# Designing a minibinder for a Post-SET domain-containing protein

A tryptophan, with its broad indole ring, marks the binding site on this Post-SET domain-containing protein from Planctomycetia. All structures and changes in binding described here are computed, not measured.

Target: MTRIYPEHLPVIPDEPAAENFRVIDVDKTRGRGVLVLTAYKAGEVLFRMNGTLTKEMTQFTLQMDELWHLDDPDFAGRVLHSCDPNSRLDPTTRLFTAVKDIEPGDLLTMDYDETEDVLYRPFPCSCGAENCRGYIAGRAVDVSADTEVQLVNMVG

Starting binder, 87 residues: GLVVEVLVSNFDDEAIAEALEEALSPDEVRIVVEDLEDLRSLIRRPAPDPDDEVEVKFERNEDEGTVTVWIYFPDGTFYALVVPLDR

Modelled complex:
Amino acid sequence: MTRIYPEHLPVIPDEPAAENFRVIDVDKTRGRGVLVLTAYKAGEVLFRMNGTLTKEMTQFTLQMDELWHLDDPDFAGRVLHSCDPNSRLDPTTRLFTAVKDIEPGDLLTMDYDETEDVLYRPFPCSCGAENCRGYIAGRAVDVSADTEVQLVNMVG
Amino acid sequence: GLVVEVLVSNFDDEAIAEALEEALSPDEVRIVVEDLEDLRSLIRRPAPDPDDEVEVKFERNEDEGTVTVWIYFPDGTFYALVVPLDR
Repeated sequence: MTRIYPEHLPVIPDEPAAENFRVIDVDKTRGRGVLVLTAYKAGEVLFRMNGTLTKEMTQFTLQMDELWHLDDPDFAGRVLHSCDPNSRLDPTTRLFTAVKDIEPGDLLTMDYDETEDVLYRPFPCSCGAENCRGYIAGRAVDVSADTEVQLVNMVG
Repeated sequence: GLVVEVLVSNFDDEAIAEALEEALSPDEVRIVVEDLEDLRSLIRRPAPDPDDEVEVKFERNEDEGTVTVWIYFPDGTFYALVVPLDR
């Protein structure tokens, strides 16, 4: 198997392989994302993420607990958001698991509000899901109050 | 930069601090040890086997003002963290 992670990071069990995933340029708005190259069924393990722990958020960190973030600019930090995602991260094991069937050619997605108390860069969401929340800021942020203020200011 | 490797029983902070004193100033040792103490909240393991040996490797990056710490547990899991030394 061909490693995605650089040589200076130790090899871990279940790490992603280039045969199964590829970081690609998606478009100017979304930037880079993770392309899935093989099929997965709901419930299958996709990979275990690697990276370095830090107390500081970056655009490539995923939150592990209330103090620590795992910084993975090489792979998992590139997984895009969807309000109806196809994968889920368990921060205790660092495993990503498919939550629905994934076909080759799909982009890998996760719901950032499932892991991040406060998102590094909150953004308006246009993922297209029926349950789309419209604005993603982290699970500890009260978006409904912010949304009401923004609507009032727009009409003004 | 400078590499320090130490083998400790059950992730012992005092043994780690003693090993670091040869490579880091007292203030730098305190910073690293404080982050390692905080890391214990993330390490969710069953009751540790007192015979478990943990390999800890420290690499100082003088250009960035950081120490990278790699921690290897006998079950094959590892943690890598970057500790800023300025502050």

The binder's second helix lies against that tryptophan, the target's W68, while its fourth strand pairs with the target's backbone at L53. Each variant is made from the template, the best design so far, and compared with it. Substitutions are always in the binder, and the residues they touch are the target's.

## 1. T77D and F78A

In the binder's fourth strand, T77 has no steady contact, while F78 rests against the target's P10, I12 and N50. True or false: this variant is predicted to outperform the template?

True, by a wide margin, and it becomes the template. D77 touches P13 and forms a salt bridge with R94, while A78 keeps only P10. Charge pairing, reduced crowding or both may be responsible.

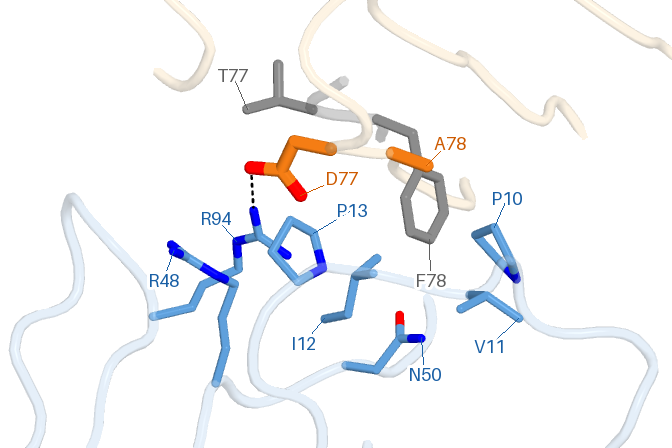
T77D and F78A near P10, I12, P13 and R94, with old side chains gray, new ones orange and target residues blue. The close-ups each come from a single predicted structure, whose polar contacts are dashed; the text goes by what most predictions agree on, which may be fewer bonds.

## 2. L42A and A78L

The binder's helical L42 nestles against L53, M64 and W68, and A78 touches P10. Should we expect these substitutions to boost binding?

No, expect a steep decline. A42 only grazes D65 and W68, while L78 reaches I12 as well as P10. Lost hydrophobic packing at 42 or crowding at 78 could each explain it.

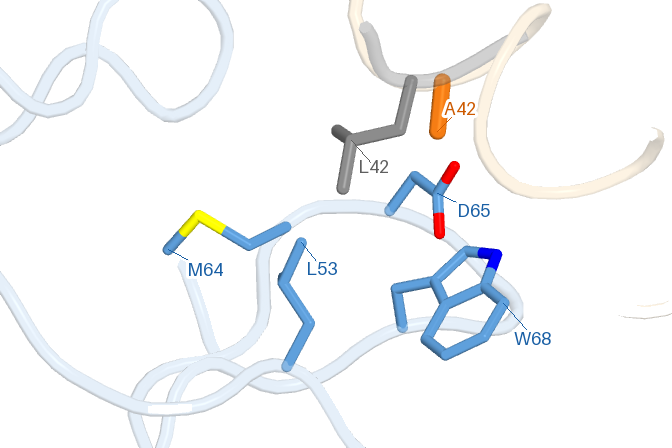
L42A beside the target's L53, M64, D65 and W68.

## 3. V33A and A80V

V33, in the helix, has no steady contact, and A80, in the strand, shares a backbone hydrogen bond with L53. Does this pair weaken the predicted hold on the target?

No, the hold is about the same, and the template stays. V80 keeps the bond and adds contact with L9 and P10, without a net gain. A33 remains off the interface.

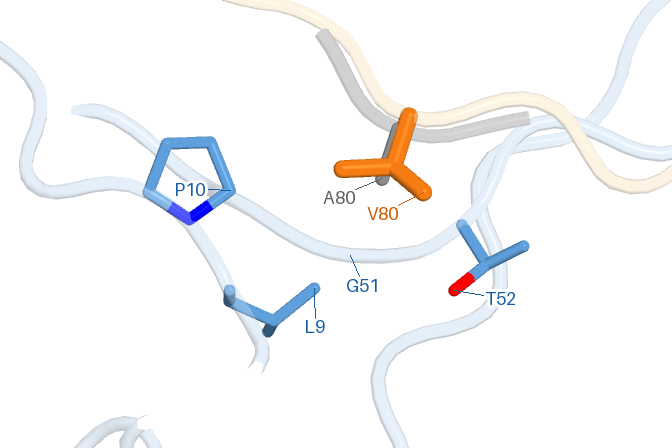
A80V near the target's L9, P10 and T52.

## 4. D38Q and G76A

The helix's D38 lies against K55, L67 and W68, with a salt bridge to K55 and a backbone hydrogen bond to W68. The strand's G76 brushes V11, I12 and P13. True or false: this variant should bind better in the model?

False, it falls far behind. Its placement is too uncertain for contacts to be read. Removing the charge or crowding the glycine's position might be to blame.

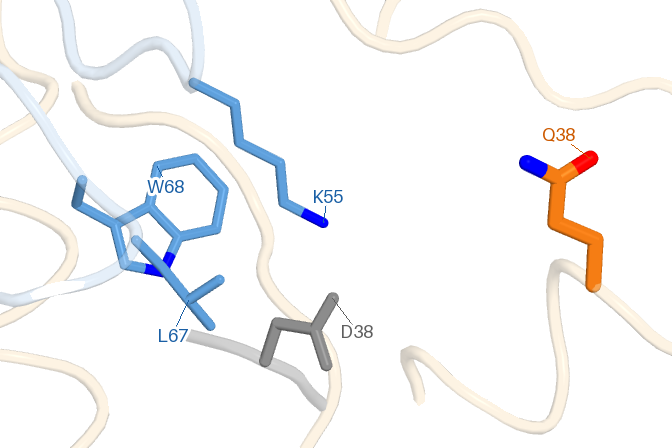
D38Q near the target's K55, L67 and W68, with the variant laid onto the template's pose.

## 5. Y79S

The strand's Y79 leans on L53 and R94 and hydrogen bonds to R94. Is serine likely to improve binding?

No, a decline is predicted. S79 hardly reaches L53 and loses R94, probably because it is too short to replace the ring's surface.

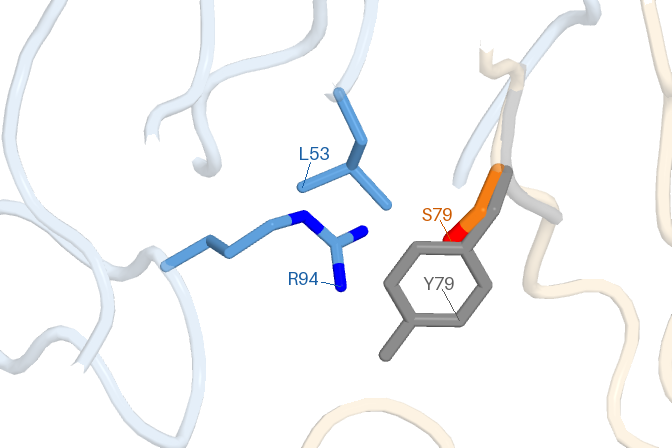
Y79S with the target's L53 and R94.

## 6. P46R

P46, in the binder's second helix, has no steady contact. Does arginine loosen the modelled hold?

No, the hold becomes firmer, and this is the new template. R46 sits near the target's R48 and R94, which should repel it, so its own contacts do not explain the gain. The binder's D77 acquires a salt bridge with R48, though the binder's V82 loses its backbone bond to L53. The benefit may be indirect.

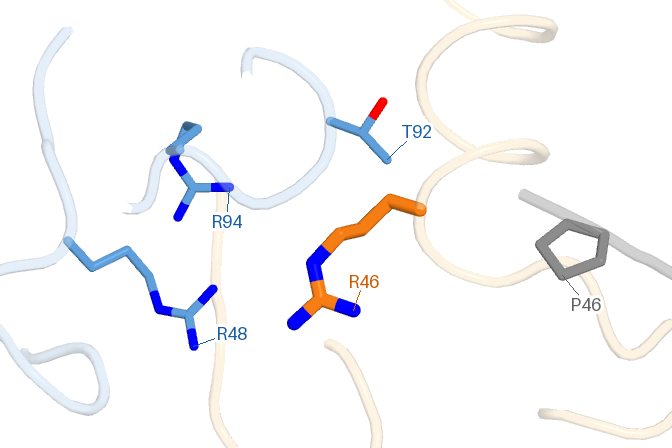
P46R near the target's R48, T92 and R94, with the old binder laid onto the new pose.

## 7. L39K

The helix's L39 sits against L53 and W68. True or false: lysine is predicted to do better?

False, it does far worse. K39 keeps W68 but loses L53, and the binder's D35 loses its salt bridge with K55. A positive charge probably suits this hydrophobic patch poorly, especially with K55 nearby.

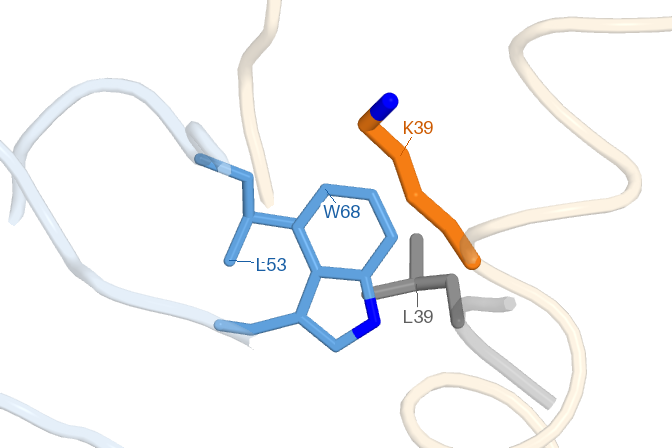
L39K beside the target's L53 and W68.

## 8. L42N

L42 now contacts M64 and W68. Should we expect asparagine to strengthen binding?

No, expect it to weaken. N42 trades that packing for a hydrogen bond to D65. Together with the earlier variant containing alanine here, this suggests that the position needs hydrophobic bulk.

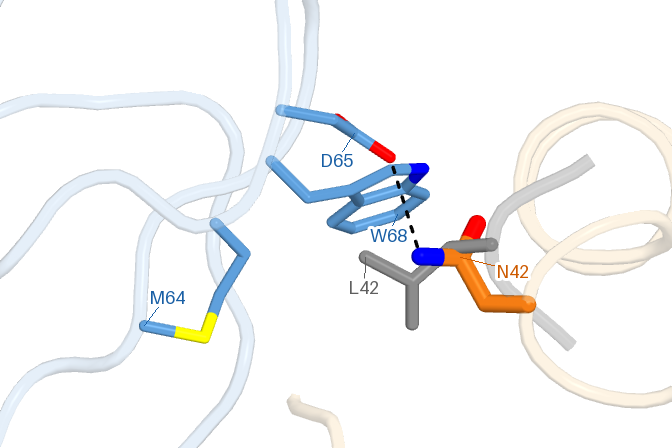
L42N among the target's M64, D65 and W68.

## 9. R46Q and D77F

The binder's R46 lies near R48 and R94, while D77 forms salt bridges with those arginines and touches P13. Do these substitutions reduce the predicted hold?

Yes, the hold is reduced. Q46 meets T92 and R94 and hydrogen bonds to the backbone of P91, while F77 merely rests against R94. The lost salt bridges are a plausible cause, though the substitutions are not tested separately.

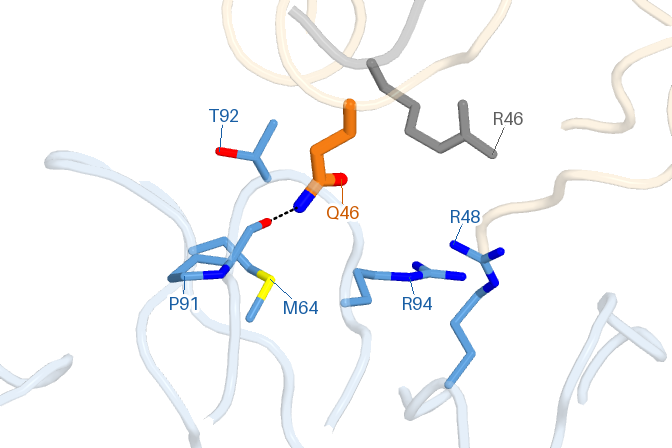
R46Q near the target's R48, P91, T92 and R94.

## 10. D77S and V82Y

D77 pairs with R48 and R94, and V82, farther along the strand, skims T52 and L53. True or false: this variant outperforms the template in the model?

False, it underperforms. S77 makes a hydrogen bond to R94, and Y82 settles against T52. These apparently fail to offset the missing charge, though Y82 could carry its own cost.

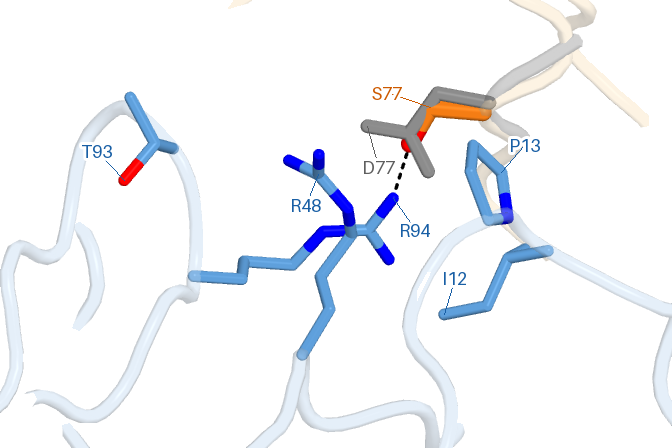
D77S near the target's P13, R48 and R94.

## 11. A80G and L81F

In the strand, A80 bonds to the backbone of L53, and L81 touches L53 and W68. Should we expect a boost from this pair?

No, a decline is likely. G80 keeps the backbone bond, but F81 contacts only L53. Losing W68 may hurt, as may glycine's flexibility within a strand.

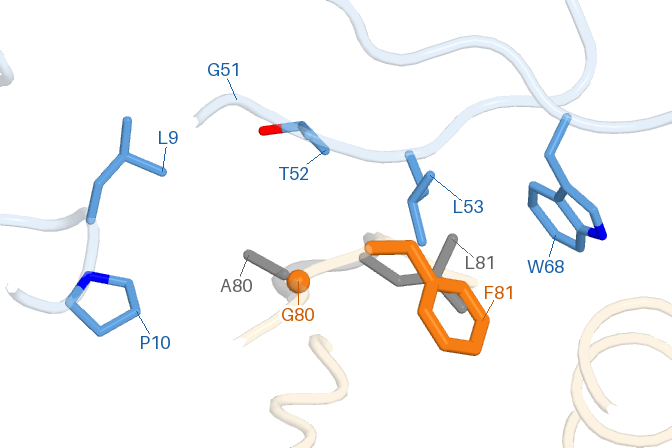
A80G and L81F near the target's P10, T52, L53 and W68.

## 12. L39Y and R46M

L39 lies against L53 and W68, and R46 sits near R48 and R94. Does this variant lessen the computed hold?

No, the hold is essentially unaffected, and the template stays. Y39 preserves leucine's packing and adds a hydrogen bond to the backbone of T54, while the binder's D38 loses L67 and W68. M46 has no steady contact. Gains and losses may cancel.

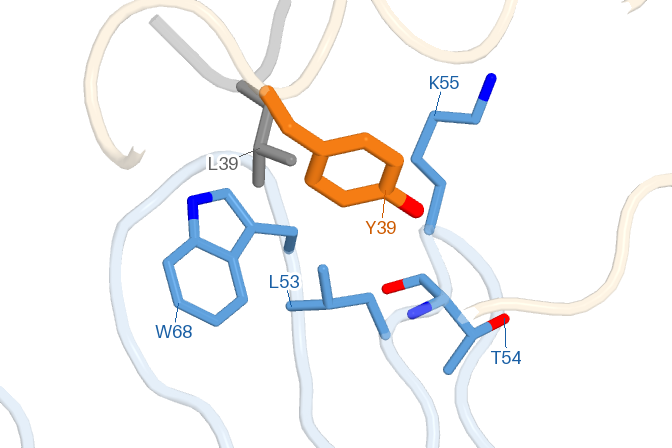
L39Y with the target's L53, T54, K55 and W68.

## 13. Y79F

Y79 now rests on L53 and R94 without a hydrogen bond. True or false: phenylalanine is predicted to outperform it?

False, the two roughly tie, so tyrosine stays. F79 keeps the same contacts. Set beside Y79S, this suggests that the ring matters more than the hydroxyl.

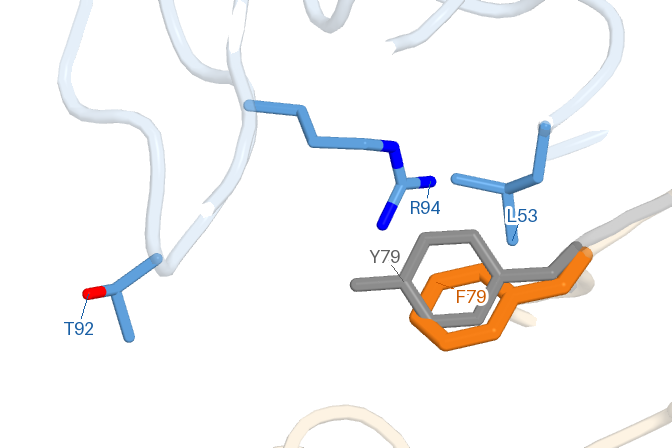
Y79F near the target's L53, T92 and R94.

## 14. W70E and A80Y

W70, in the binder's third strand, touches P10, and A80 offers only its backbone bond to L53. Should we expect these substitutions to improve binding?

Yes, a boost is likely, and the variant becomes the template. Y80 keeps the bond and spreads across H8, L9, P10 and T52, while E70 just brushes H8. Tyrosine may fill space the tryptophan vacates, but neither substitution can be credited alone.

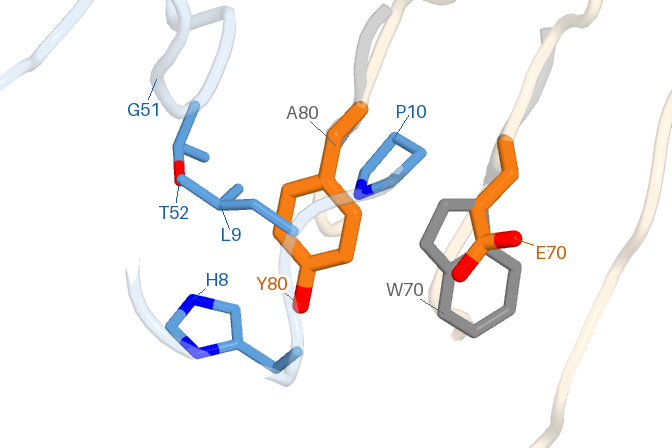
A80Y and W70E near the target's H8, L9, P10 and T52.

## 15. D77T

D77 touches P13 and forms salt bridges with R48 and R94. Does restoring the original threonine weaken the predicted hold?

Yes, the hold weakens. T77 manages only a hydrogen bond to R94. This isolated substitution agrees with the serine and phenylalanine variants: the target's arginines appear to favor a negative partner.

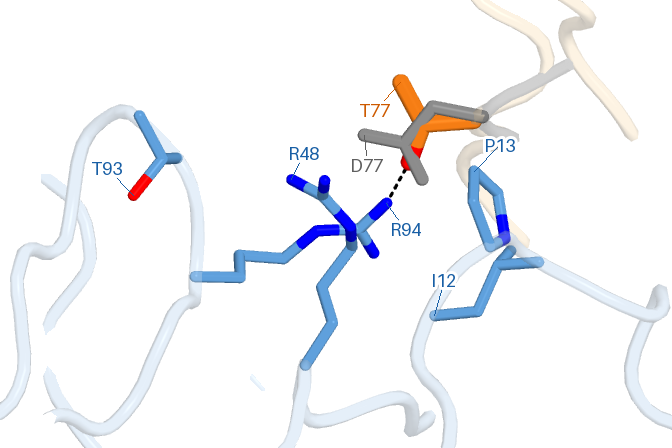
D77T near the target's P13, R48 and R94.

## 16. I43V

I43, in the helix, has no steady contact. True or false: valine should give stronger modelled binding?

False, the two are about level, and isoleucine stays. V43 also makes no steady contact, which probably explains the indifference.

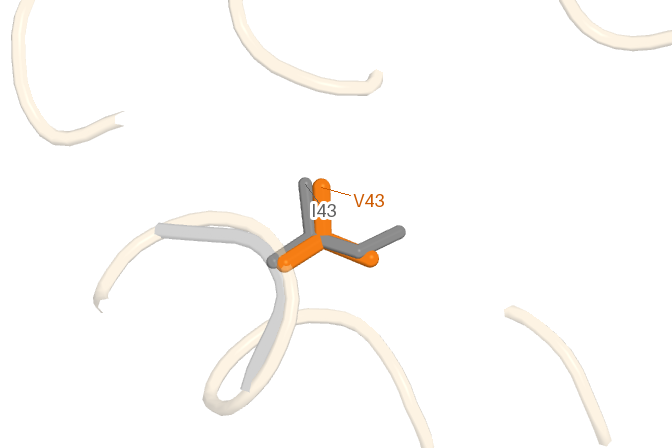
I43V, with no target residue close enough to be drawn.

## 17. A78F

A78 touches P10 and makes a backbone hydrogen bond to R94. Should we expect the original phenylalanine to boost binding?

No, expect a large decline. F78 reaches I12 but loses the bond to R94, and the binder's Y80 loses P10. As with the leucine variant, bulk here may keep the strand from seating closely.

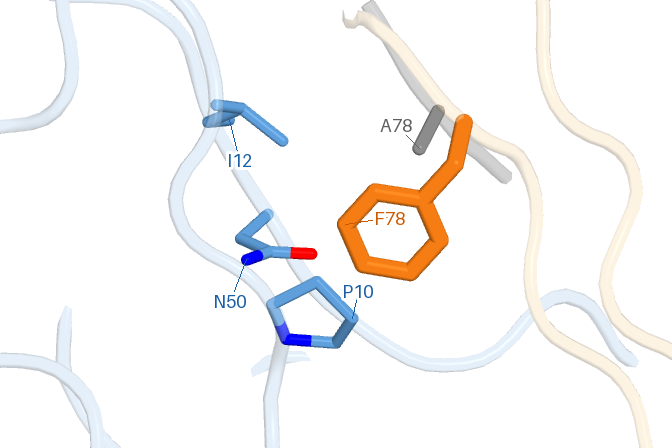
A78F beside the target's P10, I12 and N50.

## What the predictions favor

The best design is variant 14, carrying P46R, W70E, T77D, F78A and A80Y. It is predicted to bind far better than the starting binder, with a confidently modelled interface.

Final binder: GLVVEVLVSNFDDEAIAEALEEALSPDEVRIVVEDLEDLRSLIRRRAPDPDDEVEVKFERNEDEGTVTVEIYFPDGDAYYLVVPLDR

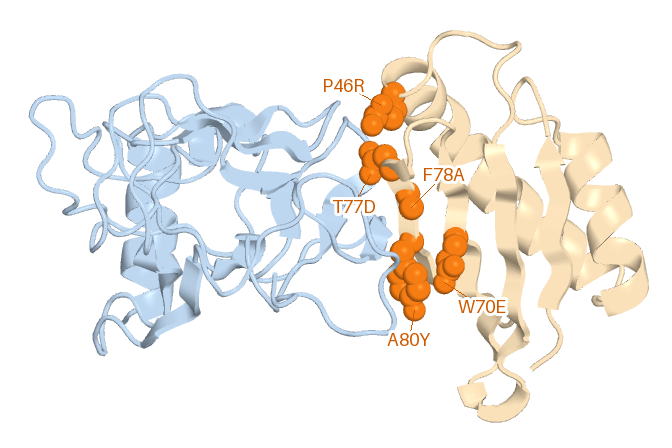
The final complex, with the target pale blue, the binder pale orange and side chains that differ from the start as orange spheres.

Around the target's L53, M64 and W68, the predictions favor hydrophobic packing, supplied by leucines at binder positions 39, 42 and 81. Tyrosine at 39 is tolerated alongside R46M. The binder's D35 and D38 pair with the target's K55, although neither is tested alone. Arginine beats proline at binder position 46 for unclear reasons.

Along the binder's fourth strand, the predictions favor aspartate at 77 facing the target's R48 and R94, a small residue at 78 beside P10, and an aromatic ring at 79 against L53 and R94. Tyrosine at 80, introduced together with E70, covers the target's H8–P10 loop while keeping the backbone bond to L53.

The binder changes to avoid are lysine at 39, small or polar residues at 42, loss of charge at 77, bulk at 78 and loss of the ring at 79, along with the pairs D38Q with G76A and A80G with L81F.